Changing a nanobody against a head decoration protein

The starting design is a nanobody that sits against a head decoration protein from Enterobacteriaceae, using its CDR2 and CDR3 loops and part of its framework. Every structure here is computed, so each effect on binding is a prediction, not a measurement.

Target sequence: MPTPYTQLLSGTQELVSTLACFASAGEIKARTPLMQNGAGLMVEWDGTPGKAVYLTISDINTATKNRAQVYKCGVFNIDEINWPDTADTFEKKVSAFVGSGISVQPLGQ

Starting nanobody: EVQLVESGGGVVQPGGSLRLSCVASRISSSIYIMAWYRQTPGNQRDWLATIYGHGKIHYADSVKGRFTVSRDNAKNTVYLQMNSLRPEDTALYYCRDLYDDYWGQGTLVTVSS

The two are predicted to dock like this:
């Protein structure tokens, strides 16, 4: 009988978080793509293909907090991500994280 | 290498206005992120505002409604318009290229009667 326990993971998708350091640049909302700046600090991803490396887990005010846990790996629902206005096509969104541990796709893929 | 030069600082009475300029010697890319900070003696630099290459702007709560950031890409210049200035706005003001992560040398603003 399966009901005294729950299966938390499918075993086919790994959600990994890590500690990241942020440049002080204001509030970043949850599930926002991040990129590294020239000093290696996290800023919001600017729309450049292949430069998104992490995804925020929660809202973070980088004016008062310079470190937070972020998603490093996982497959995320493309429609749940807080994309910048410059990423206005499916192709731009999918290309954002190429080369990272993160992939994005619609539900039911 | 990007070199950033702030200007427009000075002495102003409370309630007054100043416009700061940050001139970049060159644009490092077609997409860049600029921000303003200020620092008082003995304290860390406080973030004030960020402007993204795609036009999104964030402000710190302490300056929202009083300060406005703008950009003139033809002049490689970012501005900070400061209105309704208060004595607690007295500080050394810095601009920063967040994309390549360079700082300017700062321009002093003094708000006193």
């Amino acid at each position: 009988m399966p009901t005294p326990y729950t299966q938390l993971l499918s075993g086919t998708q790994e959600l990994v978080s890590t500690l990241a350091c942020f440049a002080s640049a204001g509030e970043i909302k949850a599930r926002t793509p991040l990129m590294q700046n020239g000093a290696g600090l996290m800023v919001e991803w600017d729309g450049t293909p292949g430069k998104a490396v992490y995804l925020t887990i929660s809202d973070i005010n980088t004016a008062t907090k310079n470190r937070a846990q972020v998603y490093k790996c996982g497959v995320f629902n493309i429609d749940e991500i807080n994309w910048p206005d410059t990423a206005d096509t499916f192709e731009k969104k999918v290309s954002a994280f190429v080369g990272s541990g993160i992939s994005v796709q619609p539900l039911g893929q | 290498e990007v070199q950033l030069v702030e200007s427009g600082g000075g002495v102003v009475q409370p309630g007054g206005s100043l416009r700061l300029s940050c001139v970049a010697s060159r644009i490092s890319s077609s997409i860049y992120i600029m921000a303003w900070y200020r620092q008082t003696p003995g304290n860390q630099r406080d973030w004030l505002a960020t402007i993204y290459g795609h036009g999104k702007i964030h402000y710190a709560d302490s300056v929202k409604g009083r300060f406005t950031v703008s950009r003139d890409n033809a002049k490689n210049t970012v501005y900070l318009q400061m209105n309704s200035l208060r004595p607690e706005d007295t500080a050394l003001y810095y601009c920063r290229d967040l994309y390549d992560d360079y700082w300017g040398q700062g321009t002093l603003v003094t708000v006193s009667s």

Residues are numbered sequentially along each chain, not by an antibody scheme. The binder's framework Tyr37 and Trp47, with Thr50 of CDR2, meet the target's Ser24–Gly26 loop. Further along CDR2, Tyr52, Lys56 and His58 gather around the target's Glu44, while His54 reaches the target's Thr86. In CDR3, Leu98, Tyr99 and Asp101 engage the target's Met35 and Asn37–Ala39.

1. The first step is Lys56Arg, at a CDR2 lysine that forms a salt bridge with the target's Glu44. Is the variant predicted to bind less or more avidly than the starting design? More avidly. Arginine keeps the bridge and adds a hydrogen bond to the target's Trp83 backbone, while the binder's Tyr52 and His54 gain bonds to target backbone. Its broad guanidinium group probably serves several partners more easily than lysine's amine. This becomes the running best.

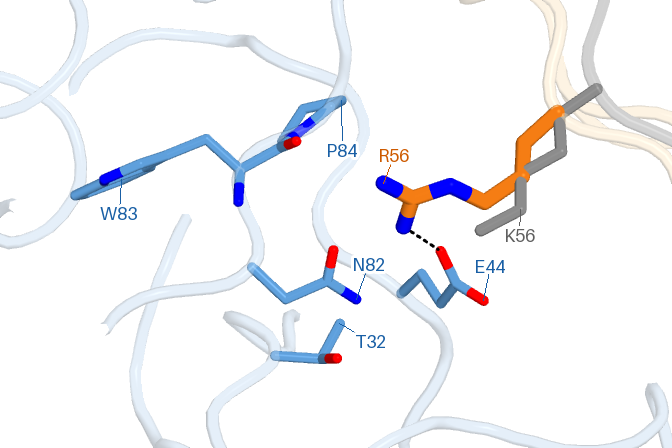
Lys56Arg beside the target's Glu44 and Trp83, with the old side chain gray, the new one orange and target residues blue. Each close-up shows one of several predicted models, with close polar atoms joined by dashes; some don't hold up in repeat predictions, and the text doesn't count them.

2. His54Tyr replaces a CDR2 histidine that now hydrogen-bonds to the target's Trp45 backbone and rests against Asp46, Pro84 and Thr86. Would this make predicted binding worse or better? Worse. Tyrosine keeps only Thr86, and the binder's Tyr52 and His58 lose their hydrogen bonds to the target's Glu44. In these surroundings, the larger ring seems to disturb a polar network.

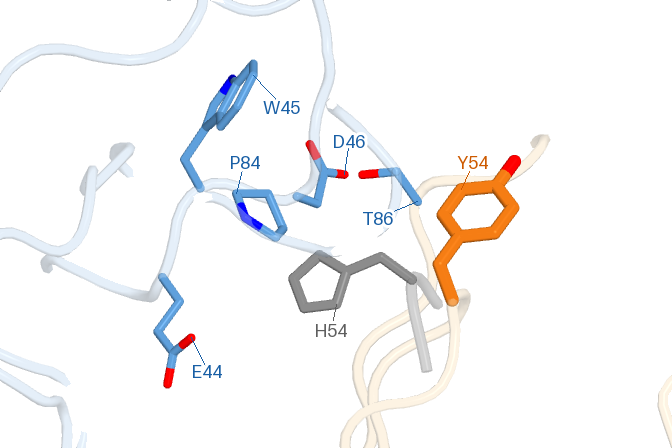
His54Tyr with the target's Trp45, Asp46, Pro84 and Thr86.

3. Tyr52Arg alters a CDR2 ring that lies against the target's Glu44 and bonds to its backbone. What happens to predicted affinity? It falls. Arginine gains a salt bridge to Glu44 and a bond to the target's Trp45 backbone, but the binder's Tyr37 and Thr50 lose packing against the target's Ser24 and Ala25. Another positive charge near Glu44 apparently does not repay the poorer fit nearby.

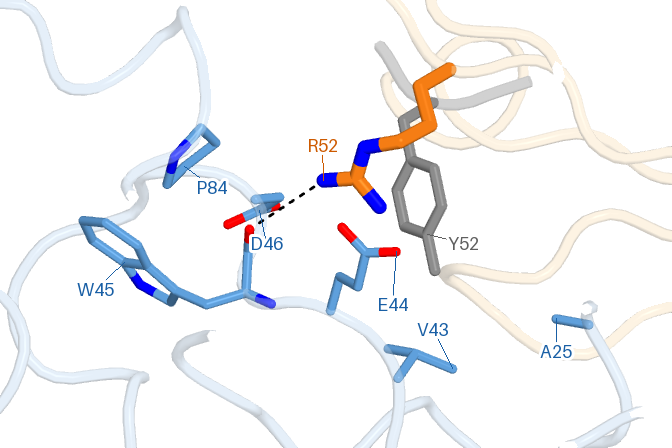
Tyr52Arg with the target's Ala25, Glu44 and Trp45.

4. Gly53Leu adds a side chain at a CDR2 position with no lasting hold on the target. What's the predicted binding outcome? A reduction. Leucine finds no partner either, so the contacts leave this result unexplained.

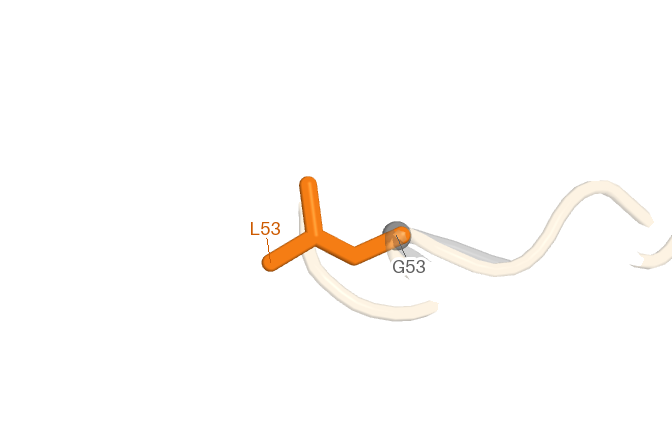
Gly53Leu, with no target residue close enough to be drawn.

5. His54Ala + Tyr99Arg + Asp101Asn spans CDR2 and CDR3. On the target, the histidine meets Trp45, Asp46, Pro84 and Thr86, the tyrosine meets Met35 and Gly38, and the aspartate meets Asn37 and Ala39. Should we expect this variant to bind less or more avidly than the running best? Far less avidly. Alanine only skims the surface, and asparagine loses the hydrogen bond to the target's Asn37. Arginine pairs with the target's Asp46 but leaves Met35 and approaches the positive Lys51. Any of these could contribute.

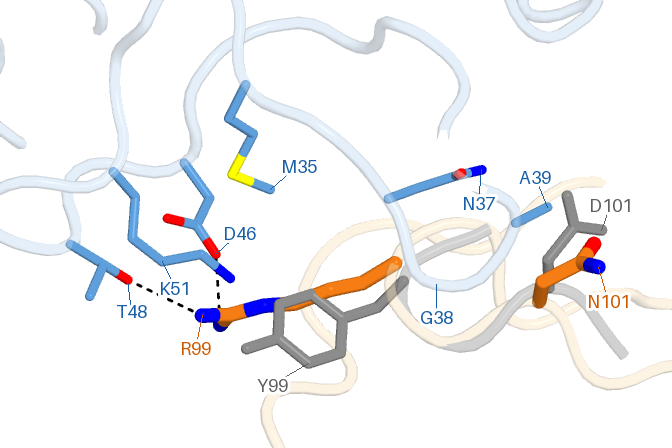
Tyr99Arg + Asp101Asn with the target's Met35, Asn37, Asp46 and Lys51.

6. Tyr99His shrinks the CDR3 ring that leans on the target's Met35, at a position whose backbone bonds to that of the target's Gly38. Would the binder be predicted to do worse or better? Neither, to any real degree. The Met35 contact goes, but the backbone bond survives, which suggests that it matters more than this bit of packing. The running best keeps its tyrosine.

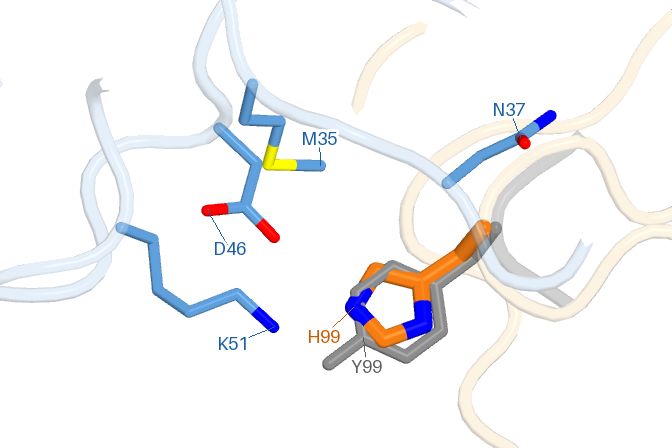
Tyr99His with the target's Met35, Asn37, Asp46 and Lys51.

7. Ile31Tyr + His58Gln + Asp100Glu touches all three binder loops. The isoleucine has no regular partner, the histidine hydrogen-bonds to the target's Glu44, and the aspartate grazes the target's Gly38 and Ala39. What happens to computed affinity? It rises. Tyrosine reaches the target's Asp46 and Thr86, glutamine settles against the target's Gly26 and Glu27 and bonds to the Glu27 backbone, and glutamate stays peripheral. The wider footprint may explain the gain, though this step cannot divide the credit. All three changes carry forward.

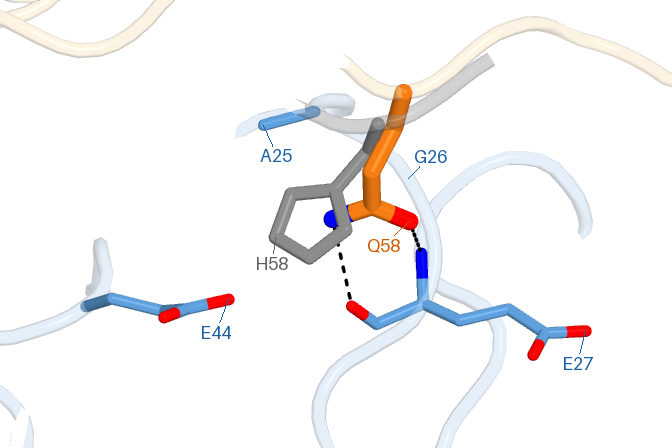
His58Gln with the target's Gly26, Glu27 and Glu44.

8. Leu98Thr changes a CDR3 residue whose backbone hydrogen-bonds to the target's Asn37. What's the modelled outcome for binding? A large reduction. The backbone bond remains, yet the binder's Tyr31 and Gln58 both lose packing. Leucine's nonpolar bulk may help seat the whole binder in a way that short, polar threonine cannot.

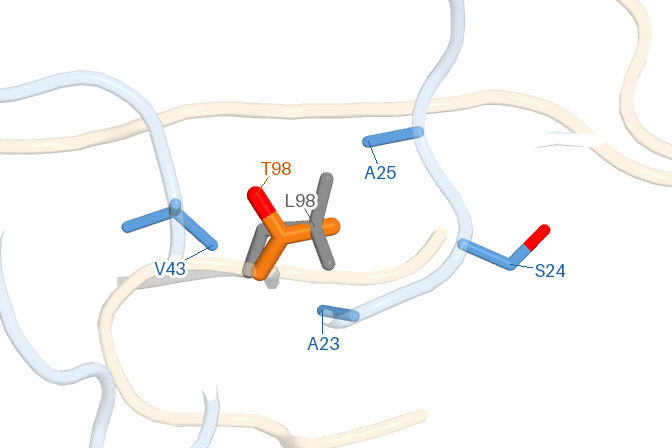
Leu98Thr with the target's Ala23, Ser24, Ala25 and Val43.

9. Tyr31Arg + Ile33Ala + Gln58Ser replaces side chains that meet, respectively, the target's Asp46 and Thr86, its Val43, and its Gly26 and Glu27. Is predicted binding less or more avid than in the running best? About equally avid. Alanine and serine largely withdraw, but arginine bonds to the target's Thr48 and Gly47 backbone, and the binder's Tyr99 gains the target's Val43 and Asp46. Gains and losses plausibly cancel, and the running best stands.

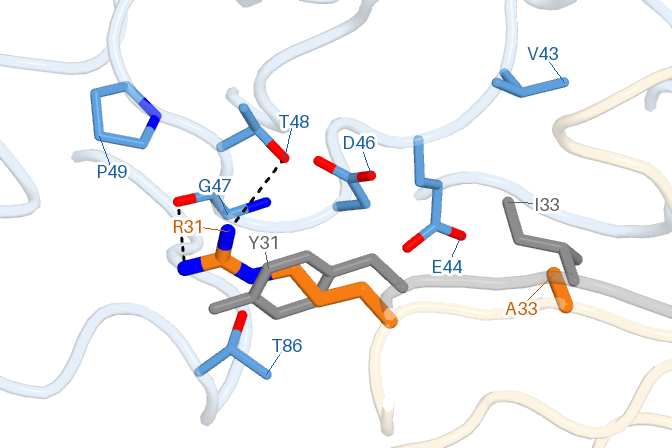
Tyr31Arg + Ile33Ala with the target's Val43, Asp46, Gly47 and Thr48.

10. Gln58His restores the original CDR2 residue in place of the glutamine lying along the target's Gly26 and Glu27. Would predicted binding get worse or better? Worse. Histidine only brushes the target, losing the Glu27 backbone bond without recovering its old bond to Glu44. This single reversal suggests that glutamine supplies at least part of the gain in step 7.

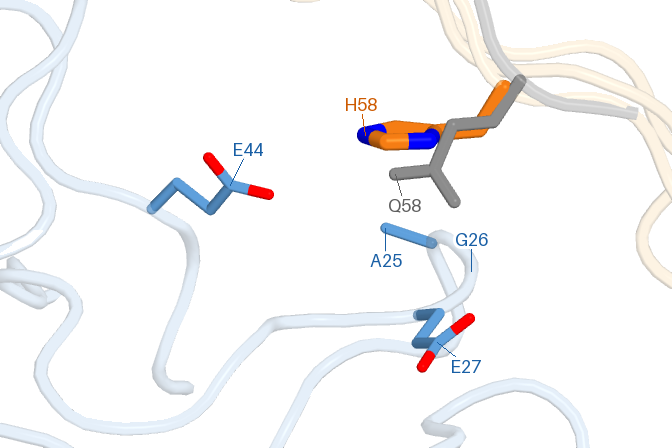
Gln58His with the target's Ala25, Gly26, Glu27 and Glu44.

11. Tyr31His + Gln58Glu + Glu100Asp alters the ring against the target's Asp46 and Thr86, the amide at its Glu27, and the acid at the edge of its Gly38 and Ala39. What happens to expected affinity? It falls. Histidine shifts to the target's Thr48, and aspartate remains marginal. Glutamate keeps glutamine's contacts but brings negative charge close to the target's Glu27 and Glu44. Repulsion is a likely cause, though the changes are not separated.

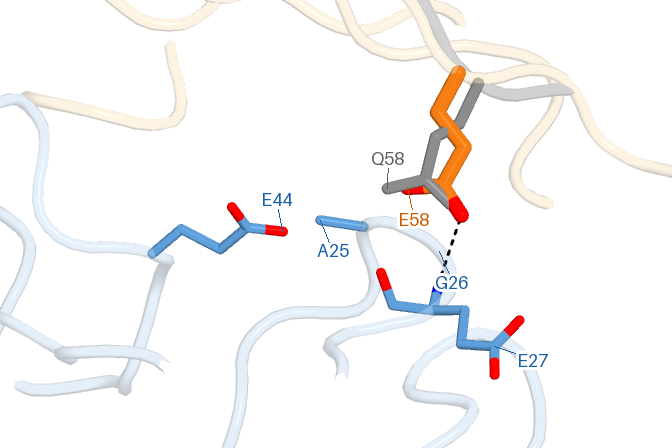
Gln58Glu with the target's Gly26, Glu27 and Glu44.

12. Next comes Thr50Ala + Arg96Ile + Asp101His. The threonine bonds to the target's Ala25 backbone, the arginine lightly meets the target's Ala23, Ser24 and Leu41, and the aspartate bonds to the target's Asn37. What's the predicted outcome? A large reduction. The variant cannot be placed on the target with confidence, so its contacts are unknown. Removing hydrogen-bonding groups from separate patches may be too much at once.

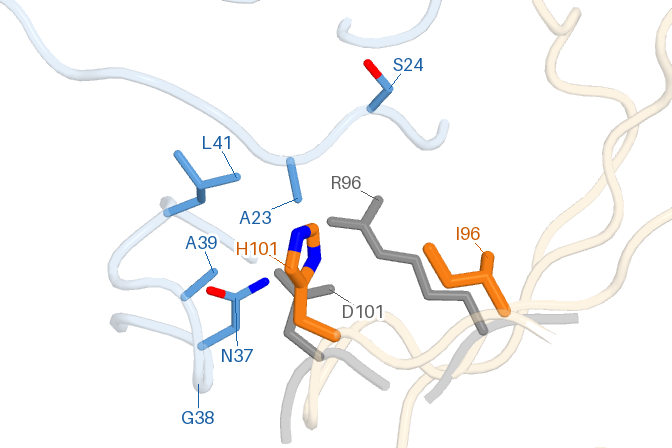
Asp101His + Arg96Ile with the target's Ser24, Asn37, Ala39 and Leu41.

13. Ile33Ala + Gly53Leu + His54Tyr replaces an isoleucine against the target's Val43, a glycine without a partner, and a histidine now resting only on the target's Thr86. Is this variant predicted to bind less or more avidly than the running best? More avidly. Tyrosine keeps Thr86, while alanine and leucine make no lasting contact. The binder's Tyr99 gains the target's Val43, its Tyr32 takes over from Tyr31 at the target's Asp46, and its Arg56 bonds to the target's Glu27 backbone. Gly53Leu and His54Tyr each lower predicted binding alone in an earlier design, so context evidently matters. Perhaps alanine leaves room for Tyr99, as step 9 also hints, but no change is isolated. This is the new running best.

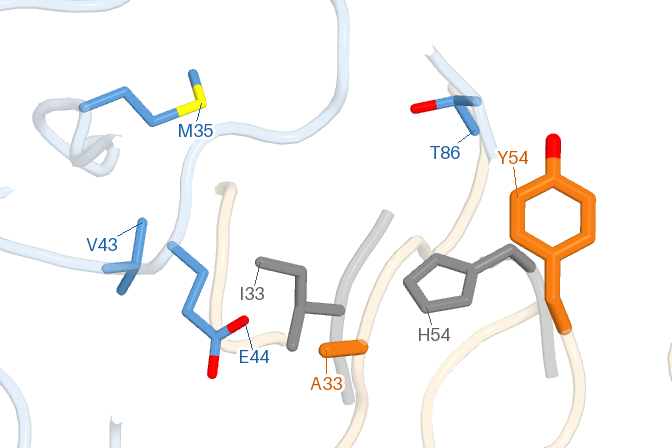
His54Tyr + Ile33Ala with the target's Met35, Val43, Glu44 and Thr86.

14. Now take Arg56Tyr + Arg96Glu + Tyr99Ser. The binder's Arg56 links the target's Glu27 and Glu44, its Arg96 skirts the target's Ser24 and Leu41, and its Tyr99 spreads over the target's Met35, Val43, Glu44 and Asp46. Would modelled binding be worse or better? Far worse, and no trustworthy arrangement of the complex emerges. Losing a salt bridge and a broad ring while reversing a charge could explain it, but the blame cannot be assigned.

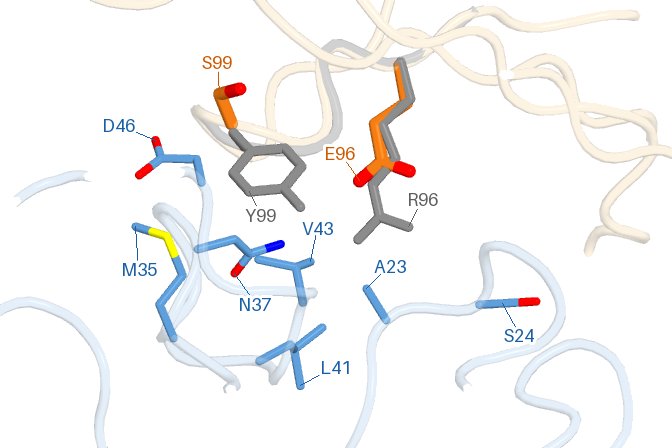
Tyr99Ser + Arg96Glu laid onto the earlier design's pose, with the target's Met35, Leu41, Val43 and Asp46.

15. Tyr32Asp replaces the CDR1 ring that rests against the target's Asp46. What happens to predicted affinity? It falls. Aspartate makes no sustained contact, and the binder's Arg56, Gln58 and Tyr99 each give up an interaction. A short acid probably cannot span the gap and would meet a like charge if it did.

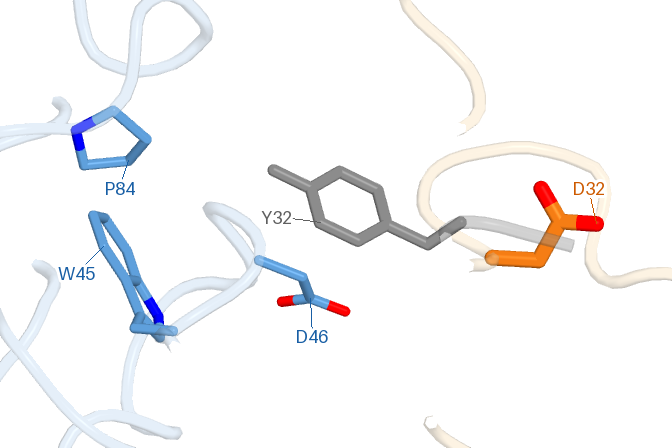
Tyr32Asp with the target's Trp45, Asp46 and Pro84.

16. Tyr52Glu changes a CDR2 ring that by now only grazes the target's Glu44. What's the computed binding outcome? A reduction. The new carboxylate sits near that of Glu44, and the binder's Arg56 loses its bond to the target's Glu27. Repulsion is plausible, but arginine also lowers predicted binding in step 3, so the neutral ring's shape may count too.

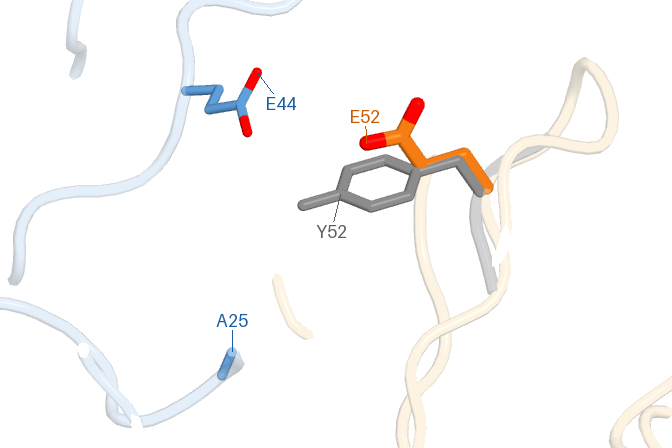
Tyr52Glu with the target's Ala25 and Glu44.

17. Leu98Phe enlarges a CDR3 side chain now nestled against the target's Ala25 and Val43. Should we expect less or more avid binding than with the running best? Less avid. Phenylalanine adds the target's Ala23, but the binder's Thr50 and Arg56 lose bonds to target backbone, and its Trp47 leaves the target's Ser24. With step 8, this suggests a space that fits leucine's size and shape.

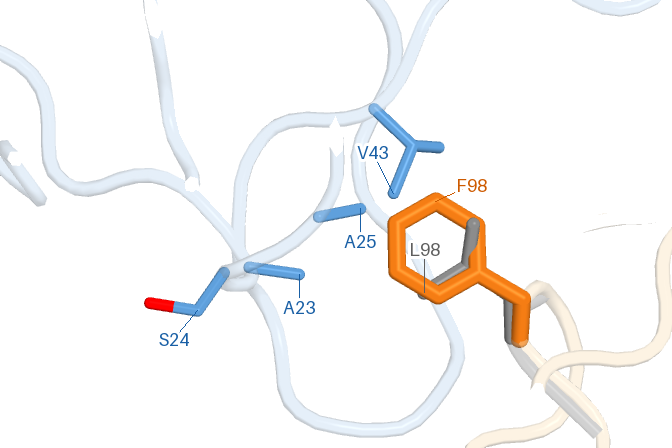
Leu98Phe with the target's Ala23, Ser24, Ala25 and Val43.

The best design overall comes from step 13 and carries Ile31Tyr + Ile33Ala + Gly53Leu + His54Tyr + Lys56Arg + His58Gln + Asp100Glu. Its interface is modelled with confidence, and it is predicted to bind far better than the starting design.

Final nanobody: EVQLVESGGGVVQPGGSLRLSCVASRISSSYYAMAWYRQTPGNQRDWLATIYLYGRIQYADSVKGRFTVSRDNAKNTVYLQMNSLRPEDTALYYCRDLYEDYWGQGTLVTVSS

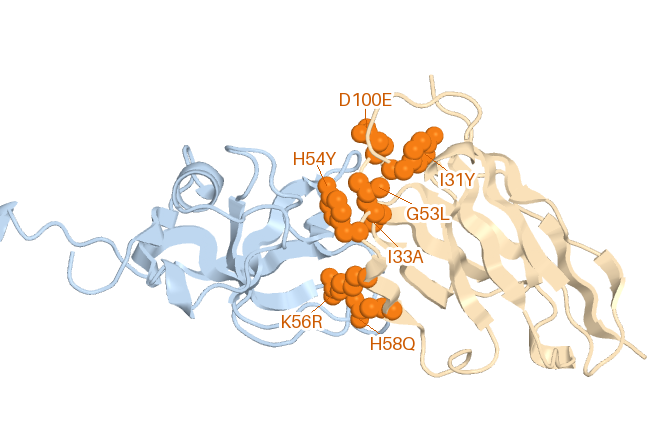
The whole final complex, with the target pale blue, the binder pale orange and the side chains that differ from the start as orange spheres.

What does this target want from a binder? The predictions favor keeping the binder's Tyr37, Trp47 and Thr50 against the target's Ser24–Gly26 loop, although none is tested alone. In CDR2, they favor arginine at 56 for the target's Glu44, a neutral amide at 58 for the target's Glu27 backbone, and tyrosine at 52. In CDR3, they favor leucine at 98 against the target's Ala25 and Val43, a ring at 99 with its backbone bonded to the target's Gly38, and aspartate left at 101 beside the target's Asn37. At the edge, the binder's Tyr32 covers the target's Asp46 and its Tyr54 covers Thr86, though Leu53 and Tyr54 are favored only in the step 13 combination.

The predictions argue against acids facing the target's Glu27, Glu44 or Asp46, against either charge at binder position 52, against a smaller polar or bulkier aromatic side chain at 98, and against replacing several interface anchors at once. A new contact appears worthwhile only when the rest of the interface can accommodate it.